# Editing a nanobody against a Thalassovita diguanylate cyclase

Target sequence, possibly one domain of the enzyme: MNTQDMRAELNDALGRHAAWKIRLREAAISKETDLPVDMIKRDDCCKFGKWLQALPAETRNSTEAQTVQDLHAKFHSVAGNVAEQIAAGQIDGALAALDGQVYKTSSDSLARAVTHWRTSLHR

Starting nanobody, numbered sequentially like the target: EVQLVESGGGLVQAGGSLRLSCAASGFTFSKYIATWYRQAPGKEREWVAAIISEPSTDYADSVKGRFTISRDNSKNTVYLQMNSLKPEDTAVYYCNVEHKYSPGNEDGYWGQGTQVTVSS

Co-folded model of the target and the binder:
């Protein structure tokens, strides 16, 4: 896989993971009944997670890739906990969590790590 | 089968406006997040704006206050109203849809793109 393709995938991941905030807010507002909490909590169900697992071992084991994998899993855990609150009918708690520091830190940390990895790639 | 067709691109002077459309078929539009991306020659594709419903929208910092994303579910169409256009906005603009809550369906659908050219 060439560095241009890797940078494209990292850019797409930034947008897709940023969109989880509006996805979860809409689910809370609409009191969504078909929210797939278990899939949202997992880091291996999304396109980016599958892409990370498919990378060659030497790429996957780099410091940048490992940092992104760890923060990606943490982000999905945080987002999944919000989804769990929505599914349990705890709407006010879910909305507060989306605007809270734990969610913001997990989202921002992932975005910074993905951006750092993309920048470390040359071409 | 899902099809996306972008339209509304063209040549416009800096400071001008364009309205892009993305017409979709073959799915229940309300279950999808719609996203505009753009790509200038020699650059990486960048995310521009996303919508589930009004007011559930988000924008890249570079376009906030200038671009407005909207949707009309009765027409299965997403719009991007682009105001105060700058030469830096020159790119091919792509529409993408993905299922809004199912991570395993993030493989989504893409349109062919529409060219926006902003001259100084």
């Amino acid at each position: 896989m060439n560095t241009q393709d890797m940078r494209a995938e990292l850019n797409d991941a930034l947008g897709r993971h940023a969109a989880w905030k509006i996805r979860l807010r809409e689910a809370a507002i609409s009191k969504e009944t078909d929210l797939p909490v278990d899939m949202i909590k997992r880091d291996d169900c999304c396109k980016f997670g599958k892409w990370l697992q498919a990378l060659p071992a030497e790429t996957r084991n780099s410091t940048e890739a490992q940092t992104v994998q760890d923060l990606h899993a943490k982000f999905h855990s945080v987002a999944g906990n919000v989804a769990e609150q929505i599914a349990a009918g705890q709407i006010d708690g879910a909305l507060a969590a989306l605007d809270g520091q734990v969610y913001k830190t997990s989202s921002d940390s992932l975005a910074r790590a993905v951006t750092h990895w993309r920048t470390s790639l040359h071409r | 089968e899902v099809q996306l067709v972008e339209s509304g691109g063209g040549l416009v002077q800096a400071g001008g406006s364009l309205r892009l459309s993305c017409a979709a078929s073959g799915f229940t539009f309300s279950k999808y997040i719609a996203t505009w991306y753009r790509q200038a020659p020699g650059k990486e594709r960048e995310w521009v704006a996303a919508i589930i419903s009004e007011p559930s929208t988000d924008y890249a910092d570079s376009v906030k206050g200038r671009f407005t994303i909207s949707r009309d579910n009765s027409k299965n169409t997403v719009y991007l109203q682009m105001n105060s256009l700058k030469p830096e906005d020159t790119a091919v603009y792509y529409c993408n849809v993905e299922h809004k809550y199912s991570p395993g369906n993030e493989d989504g659908y893409w349109g062919q793109g529409t060219q926006v050219t902003v001259s100084s």

All structures and binding outcomes here come from computation rather than experiment.

## Round 1: Ile33→Thr and Ile52→Arg

The Ile33→Thr and Ile52→Arg changes are predicted to hurt binding severely. In the parent, the best design so far, Ile33 of CDR1 and Ile52 of CDR2 both rest against the target's Ile22 and Arg23. The variant cannot be placed reliably. Plausibly, threonine offers less nonpolar surface, while arginine brings like charge near the target's Arg23. Neither edit is kept.

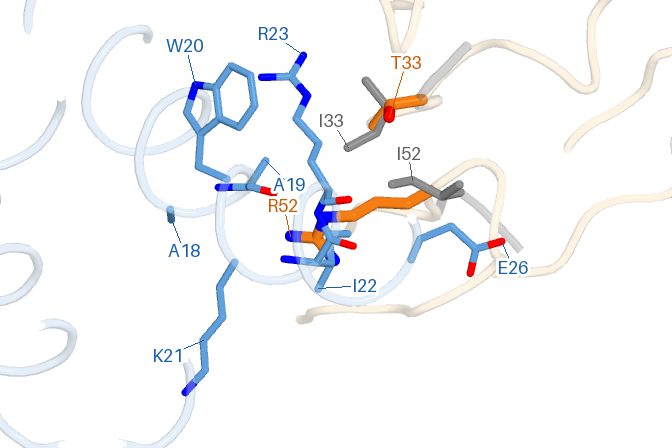
Ile33→Thr and Ile52→Arg overlaid on the parent's pose near target Ile22, Arg23 and Glu26, with old side chains gray, new ones orange and the target blue. Each close-up shows one of several predicted models, with close polar atoms joined by dashes; the discussion ignores those that don't recur across predictions.

## Round 2: Gly104→Thr and Gly108→Asp

Gly104→Thr with Gly108→Asp yields a binder predicted to be tighter than the parent. In CDR3, Thr104 gives up glycine's backbone hydrogen bond to target Cys45 and only grazes that region. Asp108, at a previously unengaged position, forms a salt bridge with target Arg16, while the bridge from binder Arg45 to target Asp12 disappears. The new charge pair may explain the gain, although neither edit is tested alone. Both carry forward.

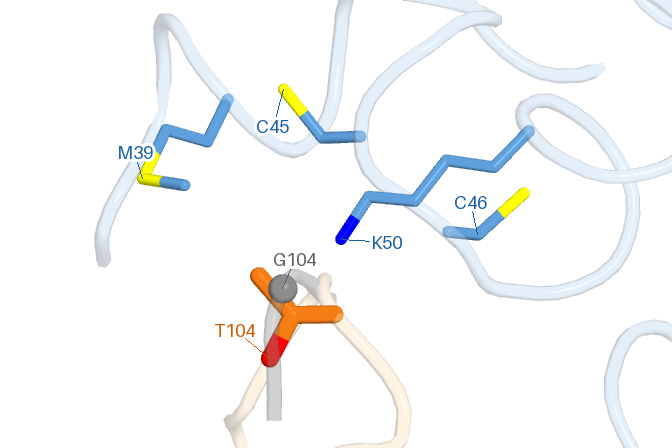
Gly104→Thr beside target Met39, Cys45, Cys46 and Lys50.

## Round 3: Tyr101→Phe and Thr104→Val

Versus the parent, the Tyr101→Phe, Thr104→Val variant is predicted to be much the weaker binder. Each edit removes a CDR3 hydroxyl. Phe101 retains tyrosine's contacts with target Ala27, Glu32 and Leu35, and Val104 settles against target Met39. Binder Pro103 and Asn105 lose touch with target Pro36 and Arg16, respectively, which suggests a shifted loop but hardly explains so large a loss. The parent stands.

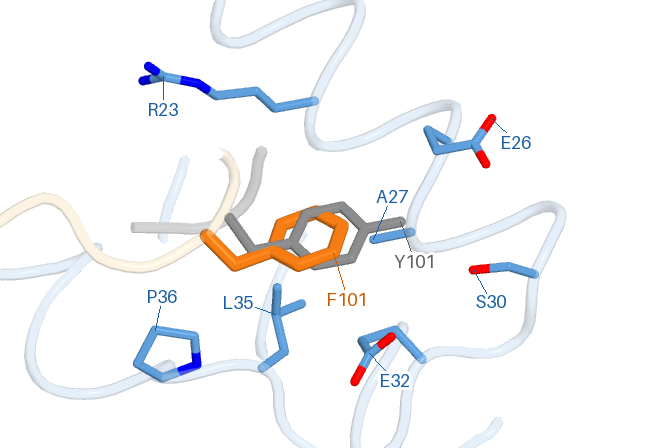
Tyr101→Phe among target Ala27, Glu32 and Leu35.

## Round 4: Ile33→Phe and Glu106→Ser

With Ile33→Phe and Glu106→Ser introduced, predicted affinity falls sharply, and no dependable pose emerges. The aromatic ring may crowd the target's Ile22 and Arg23, and serine cannot supply the salt bridge from CDR3 Glu106 to target Lys50. Either could be responsible, and both edits are dropped.

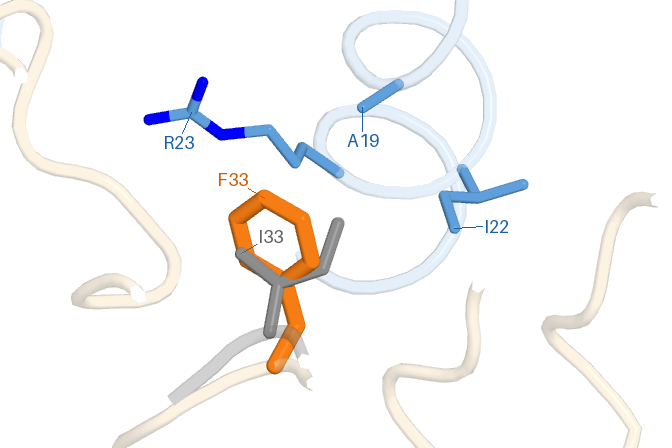
Ile33→Phe near target Ala19, Ile22 and Arg23.

## Round 5: His99→Leu and Asn105→Thr

With His99→Leu and Asn105→Thr in place, modelled binding falls. In CDR3, Leu99 merely brushes target Arg23, as histidine does. Thr105 still meets target Lys47 but loses asparagine's hydrogen bond to that backbone and its contact with target Arg16. The shorter, branched side chain may lack the reach, though its effect is not isolated. The parent is retained.

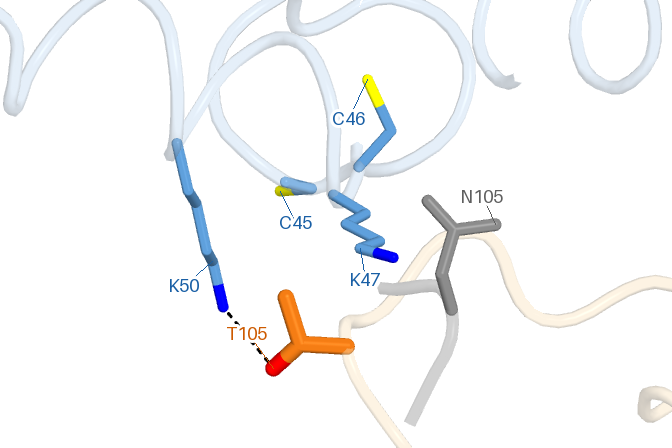
Asn105→Thr near target Cys46, Lys47 and Lys50, with the parent overlaid on the new pose.

## Round 6: Ser56→Asn and Asp58→Ala

The Ser56→Asn and Asp58→Ala changes are predicted to help binding. In CDR2, Ser56 hydrogen-bonds to target Glu26, whereas the longer Asn56 bonds to the backbone of target Ile22 and lies against Ile22 and Arg25. Ala58 removes a charge from the edge of a nonpolar patch that aspartate only skims. Binder Trp47 also gains contact with target Ala18, and binder Lys100 pairs with target Glu26. Either edit could contribute, and both enter the parent.

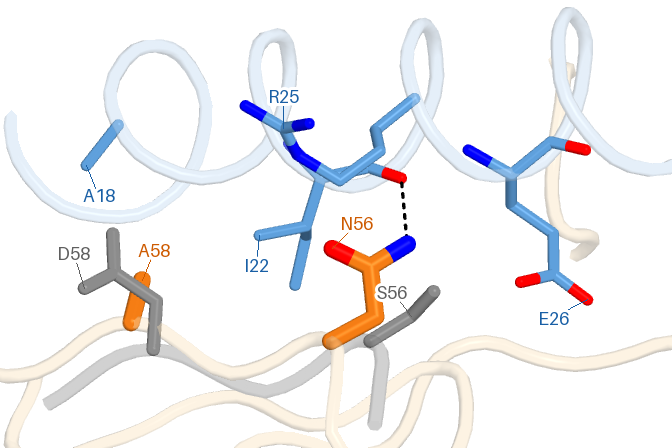
Ser56→Asn and Asp58→Ala beside target Ala18, Ile22, Arg25 and Glu26.

## Round 7: Ile33→Leu

Ile33→Leu alone gives a binder expected to be tighter than the parent. Leucine touches the same target residues, Ile22 and Arg23, so the contacts do not explain the gain. It preserves size and hydrophobicity while moving the branch outward, which may fit better than isoleucine, the smaller threonine or the bulkier phenylalanine. Leu33 is kept.

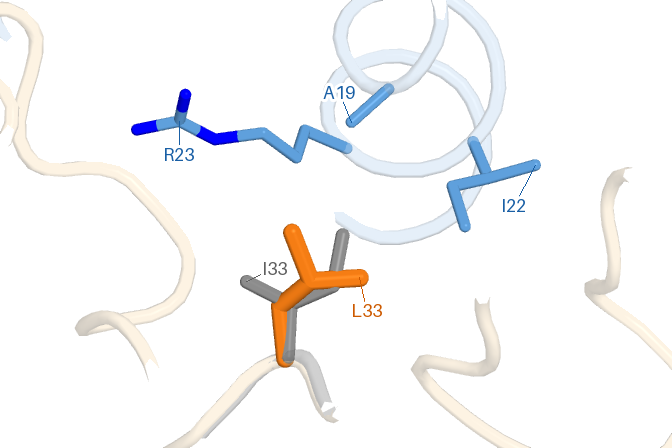
Ile33→Leu next to target Ala19, Ile22 and Arg23.

## Round 8: Thr104→Tyr and Glu106→Thr

Against the parent, the Thr104→Tyr, Glu106→Thr variant is predicted to bind far more weakly. Tyr104 spreads across target Trp20, Pro36, Met39, Ile40, Cys45 and Cys46, but binder Pro103 loses Pro36 and Met39, and binder Ser102 loses its backbone hydrogen bond to target Arg23. Thr106 gives up glutamate's slight contact with target Lys50. The ring appears to compete with Pro103 for the same surface. Both edits are discarded.

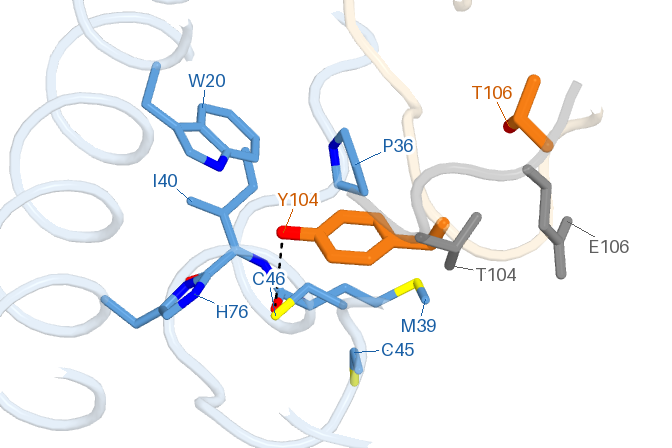
Thr104→Tyr and Glu106→Thr with target Trp20, Pro36, Met39 and Ile40.

## Round 9: Ala34→Met and His99→Pro

With Ala34→Met and His99→Pro introduced, computed affinity rises. CDR1 position 34 makes no lasting target contact before or after. Pro99 gains a backbone hydrogen bond to target Arg23, and binder Thr104 gains one to the backbone of target Lys47, although binder Glu98 loses its salt bridge to Arg23 and binder Asn105 its bond to Lys47. Proline may restrain CDR3 in a way histidine and leucine cannot, but methionine could also act indirectly. Both carry forward.

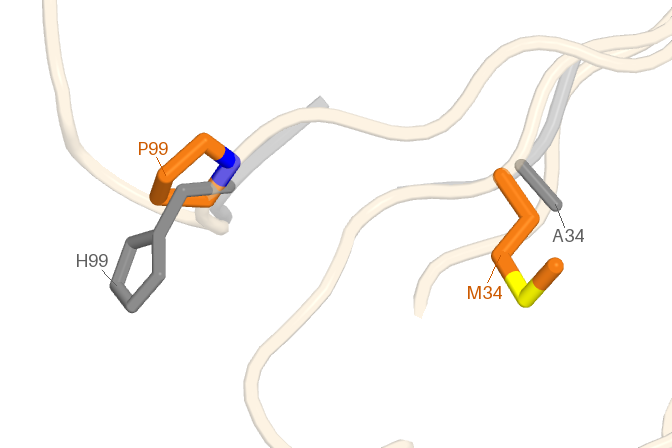
Ala34→Met and His99→Pro, with no target residue near enough to draw.

## Round 10: Ile52→Asn and Tyr101→Glu

With Ile52→Asn and Tyr101→Glu in place, predicted binding drops steeply, and the pose becomes uncertain. Asparagine, like arginine earlier, puts a polar group where isoleucine covers target Ile22, Arg23 and Glu26. Glutamate replaces the ring lying against target Ala27, Glu32 and Leu35, and may be repelled by Glu32. The parent is unchanged.

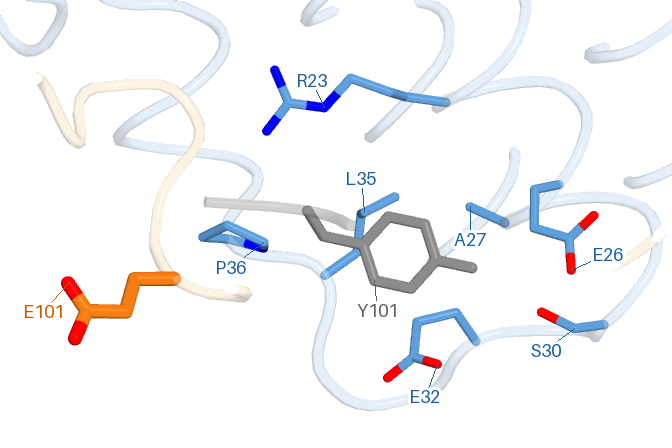
Tyr101→Glu overlaid on the parent's pose near target Ala27, Glu32 and Leu35.

## Round 11: Ala58→Phe and Glu98→Asp

The Ala58→Phe and Glu98→Asp changes are predicted to hurt binding greatly. Phe58 adds target Ala18 to alanine's contact with Ile22, and Asp98 keeps the CDR3 salt bridge to target Arg16. However, framework Glu44 loses contact with target Asn11, and binder Thr104 loses its backbone bond to target Lys47. A larger ring or a shorter acid might shift the whole binder. Neither is adopted.

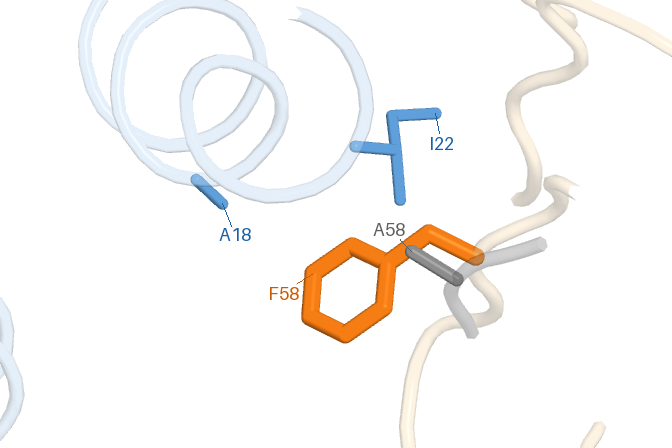
Ala58→Phe beside target Ala18 and Ile22.

## Round 12: Thr57→Ile and Pro103→Tyr

Thr57→Ile with Pro103→Tyr produces a binder expected to be far looser than the parent. CDR2 position 57 stays at the fringe of target Ile22. Tyr103 retains proline's contacts with target Trp20, Pro36, Met39 and Ile40 and adds Cys45, yet binder Leu33 loses target Arg23, and the bond from binder Thr104 to target Lys47 breaks. Proline's shape may matter more than added surface. The parent stands.

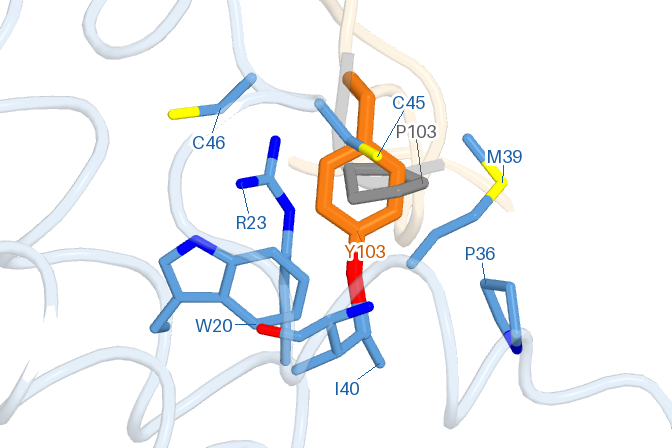
Pro103→Tyr among target Trp20, Pro36, Met39 and Ile40.

## Round 13: Thr57→Val and Pro103→Ala

Versus the parent, the Thr57→Val, Pro103→Ala variant is modelled as a much weaker binder. Val57 remains peripheral. Ala103 keeps target Met39 and gains Cys45 and a backbone hydrogen bond with Cys46, but abandons Trp20, Pro36 and Ile40. Poor results with both larger and smaller residues suggest a need for proline's compact, rigid ring, although both variants also remove the hydroxyl of binder Thr57. The edits are dropped.

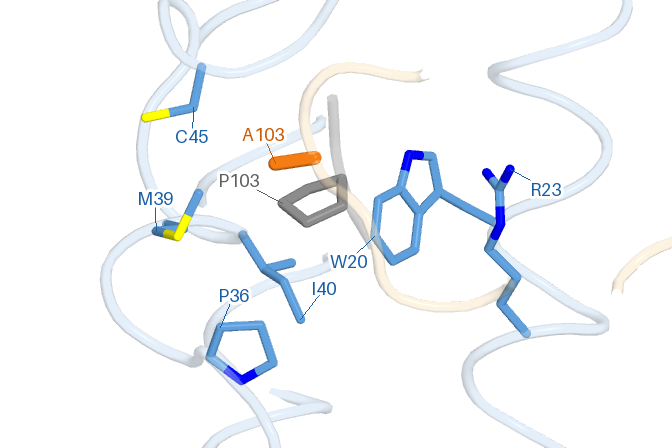
Pro103→Ala near target Trp20, Met39 and Cys45.

## Round 14: Lys100→Tyr

With Lys100→Tyr introduced, predicted affinity falls. Tyrosine preserves this CDR3 position's backbone hydrogen bond to target Arg23 and lies along Arg23, Glu26 and Ala27, but cannot form lysine's salt bridge to Glu26. Binder Lys31 takes over that pairing, while binder Tyr101 loses target Ala27, Glu32 and Leu35. The new ring seems to displace its neighbour, and Lys100 stays.

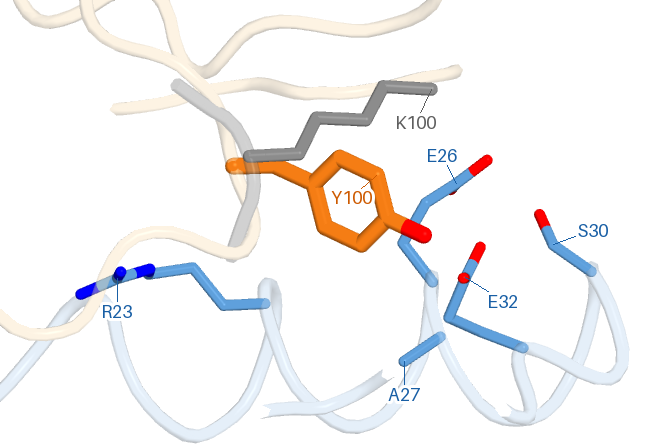
Lys100→Tyr beside target Arg23, Glu26 and Ala27.

## Round 15: Leu33→Arg and Asn105→Arg

With Leu33→Arg and Asn105→Arg in place, computed binding falls markedly, and the complex cannot be modelled with confidence. In the parent, Leu33 touches target Ile22 and Arg23, and Asn105 touches target Arg16. Each edit thus brings positive charge toward a target arginine, making repulsion a plausible cause. Neither is kept.

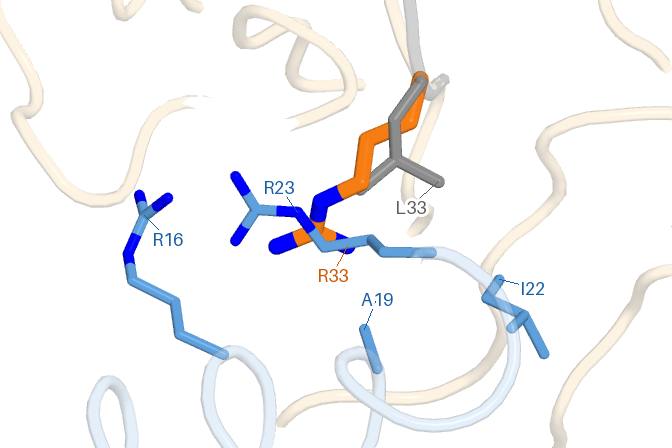
Leu33→Arg near target Arg16, Ile22 and Arg23.

## The resulting design

The best design, from round 9, combines Ile33→Leu, Ala34→Met, Ser56→Asn, Asp58→Ala, His99→Pro, Gly104→Thr and Gly108→Asp. It is predicted to bind far better than the starting nanobody, with a confidently modelled interface.

Its sequence is: EVQLVESGGGLVQAGGSLRLSCAASGFTFSKYLMTWYRQAPGKEREWVAAIISEPNTAYADSVKGRFTISRDNSKNTVYLQMNSLKPEDTAVYYCNVEPKYSPTNEDDYWGQGTQVTVSS

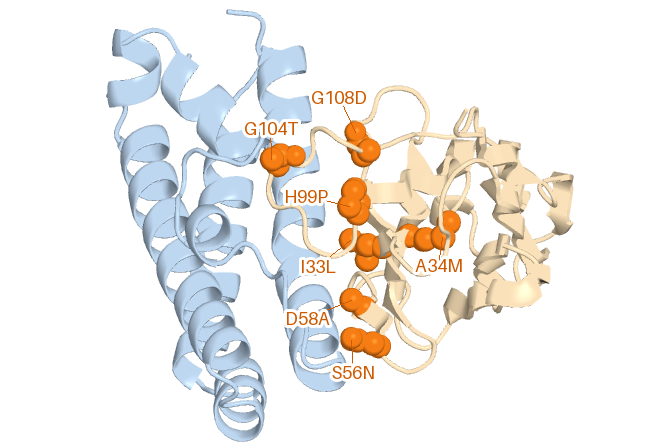
The whole complex, target pale blue and binder pale orange, with side chains that differ from the start as orange spheres.

## What the target asks of a binder

The predictions favor medium-sized aliphatic residues over the target's Ile22 and Arg23: leucine at binder position 33 and isoleucine at 52, with a hydrogen-bonding Asn56 and a small Ala58 nearby. Framework Glu44 and Trp47, never edited, meet the same helical stretch at target Arg7 and Gly15, respectively.

In CDR3, the favored design has Pro99 bonding through its backbone to target Arg23, Tyr101 against Ala27 and Leu35, and Pro103 against Trp20, Pro36, Met39 and Ile40. Thr104 bonds to the target's Lys47 backbone, and Asn105 touches its Arg16. Charges are complementary: binder Glu98 and Asp108 pair with target Arg16, Lys100 with Glu26, and Glu106 with Lys50.

The predictions disfavor polar residues at 33 and 52, positive charge near the target's arginines, and new aromatic rings at 33, 58, 100, 103 or 104. Only the edits Ile33→Leu and Lys100→Tyr are tested alone, so the other preferences are less certain. Added contact is a poor guide here, particularly when it costs Tyr101 or Pro103 its place on the target.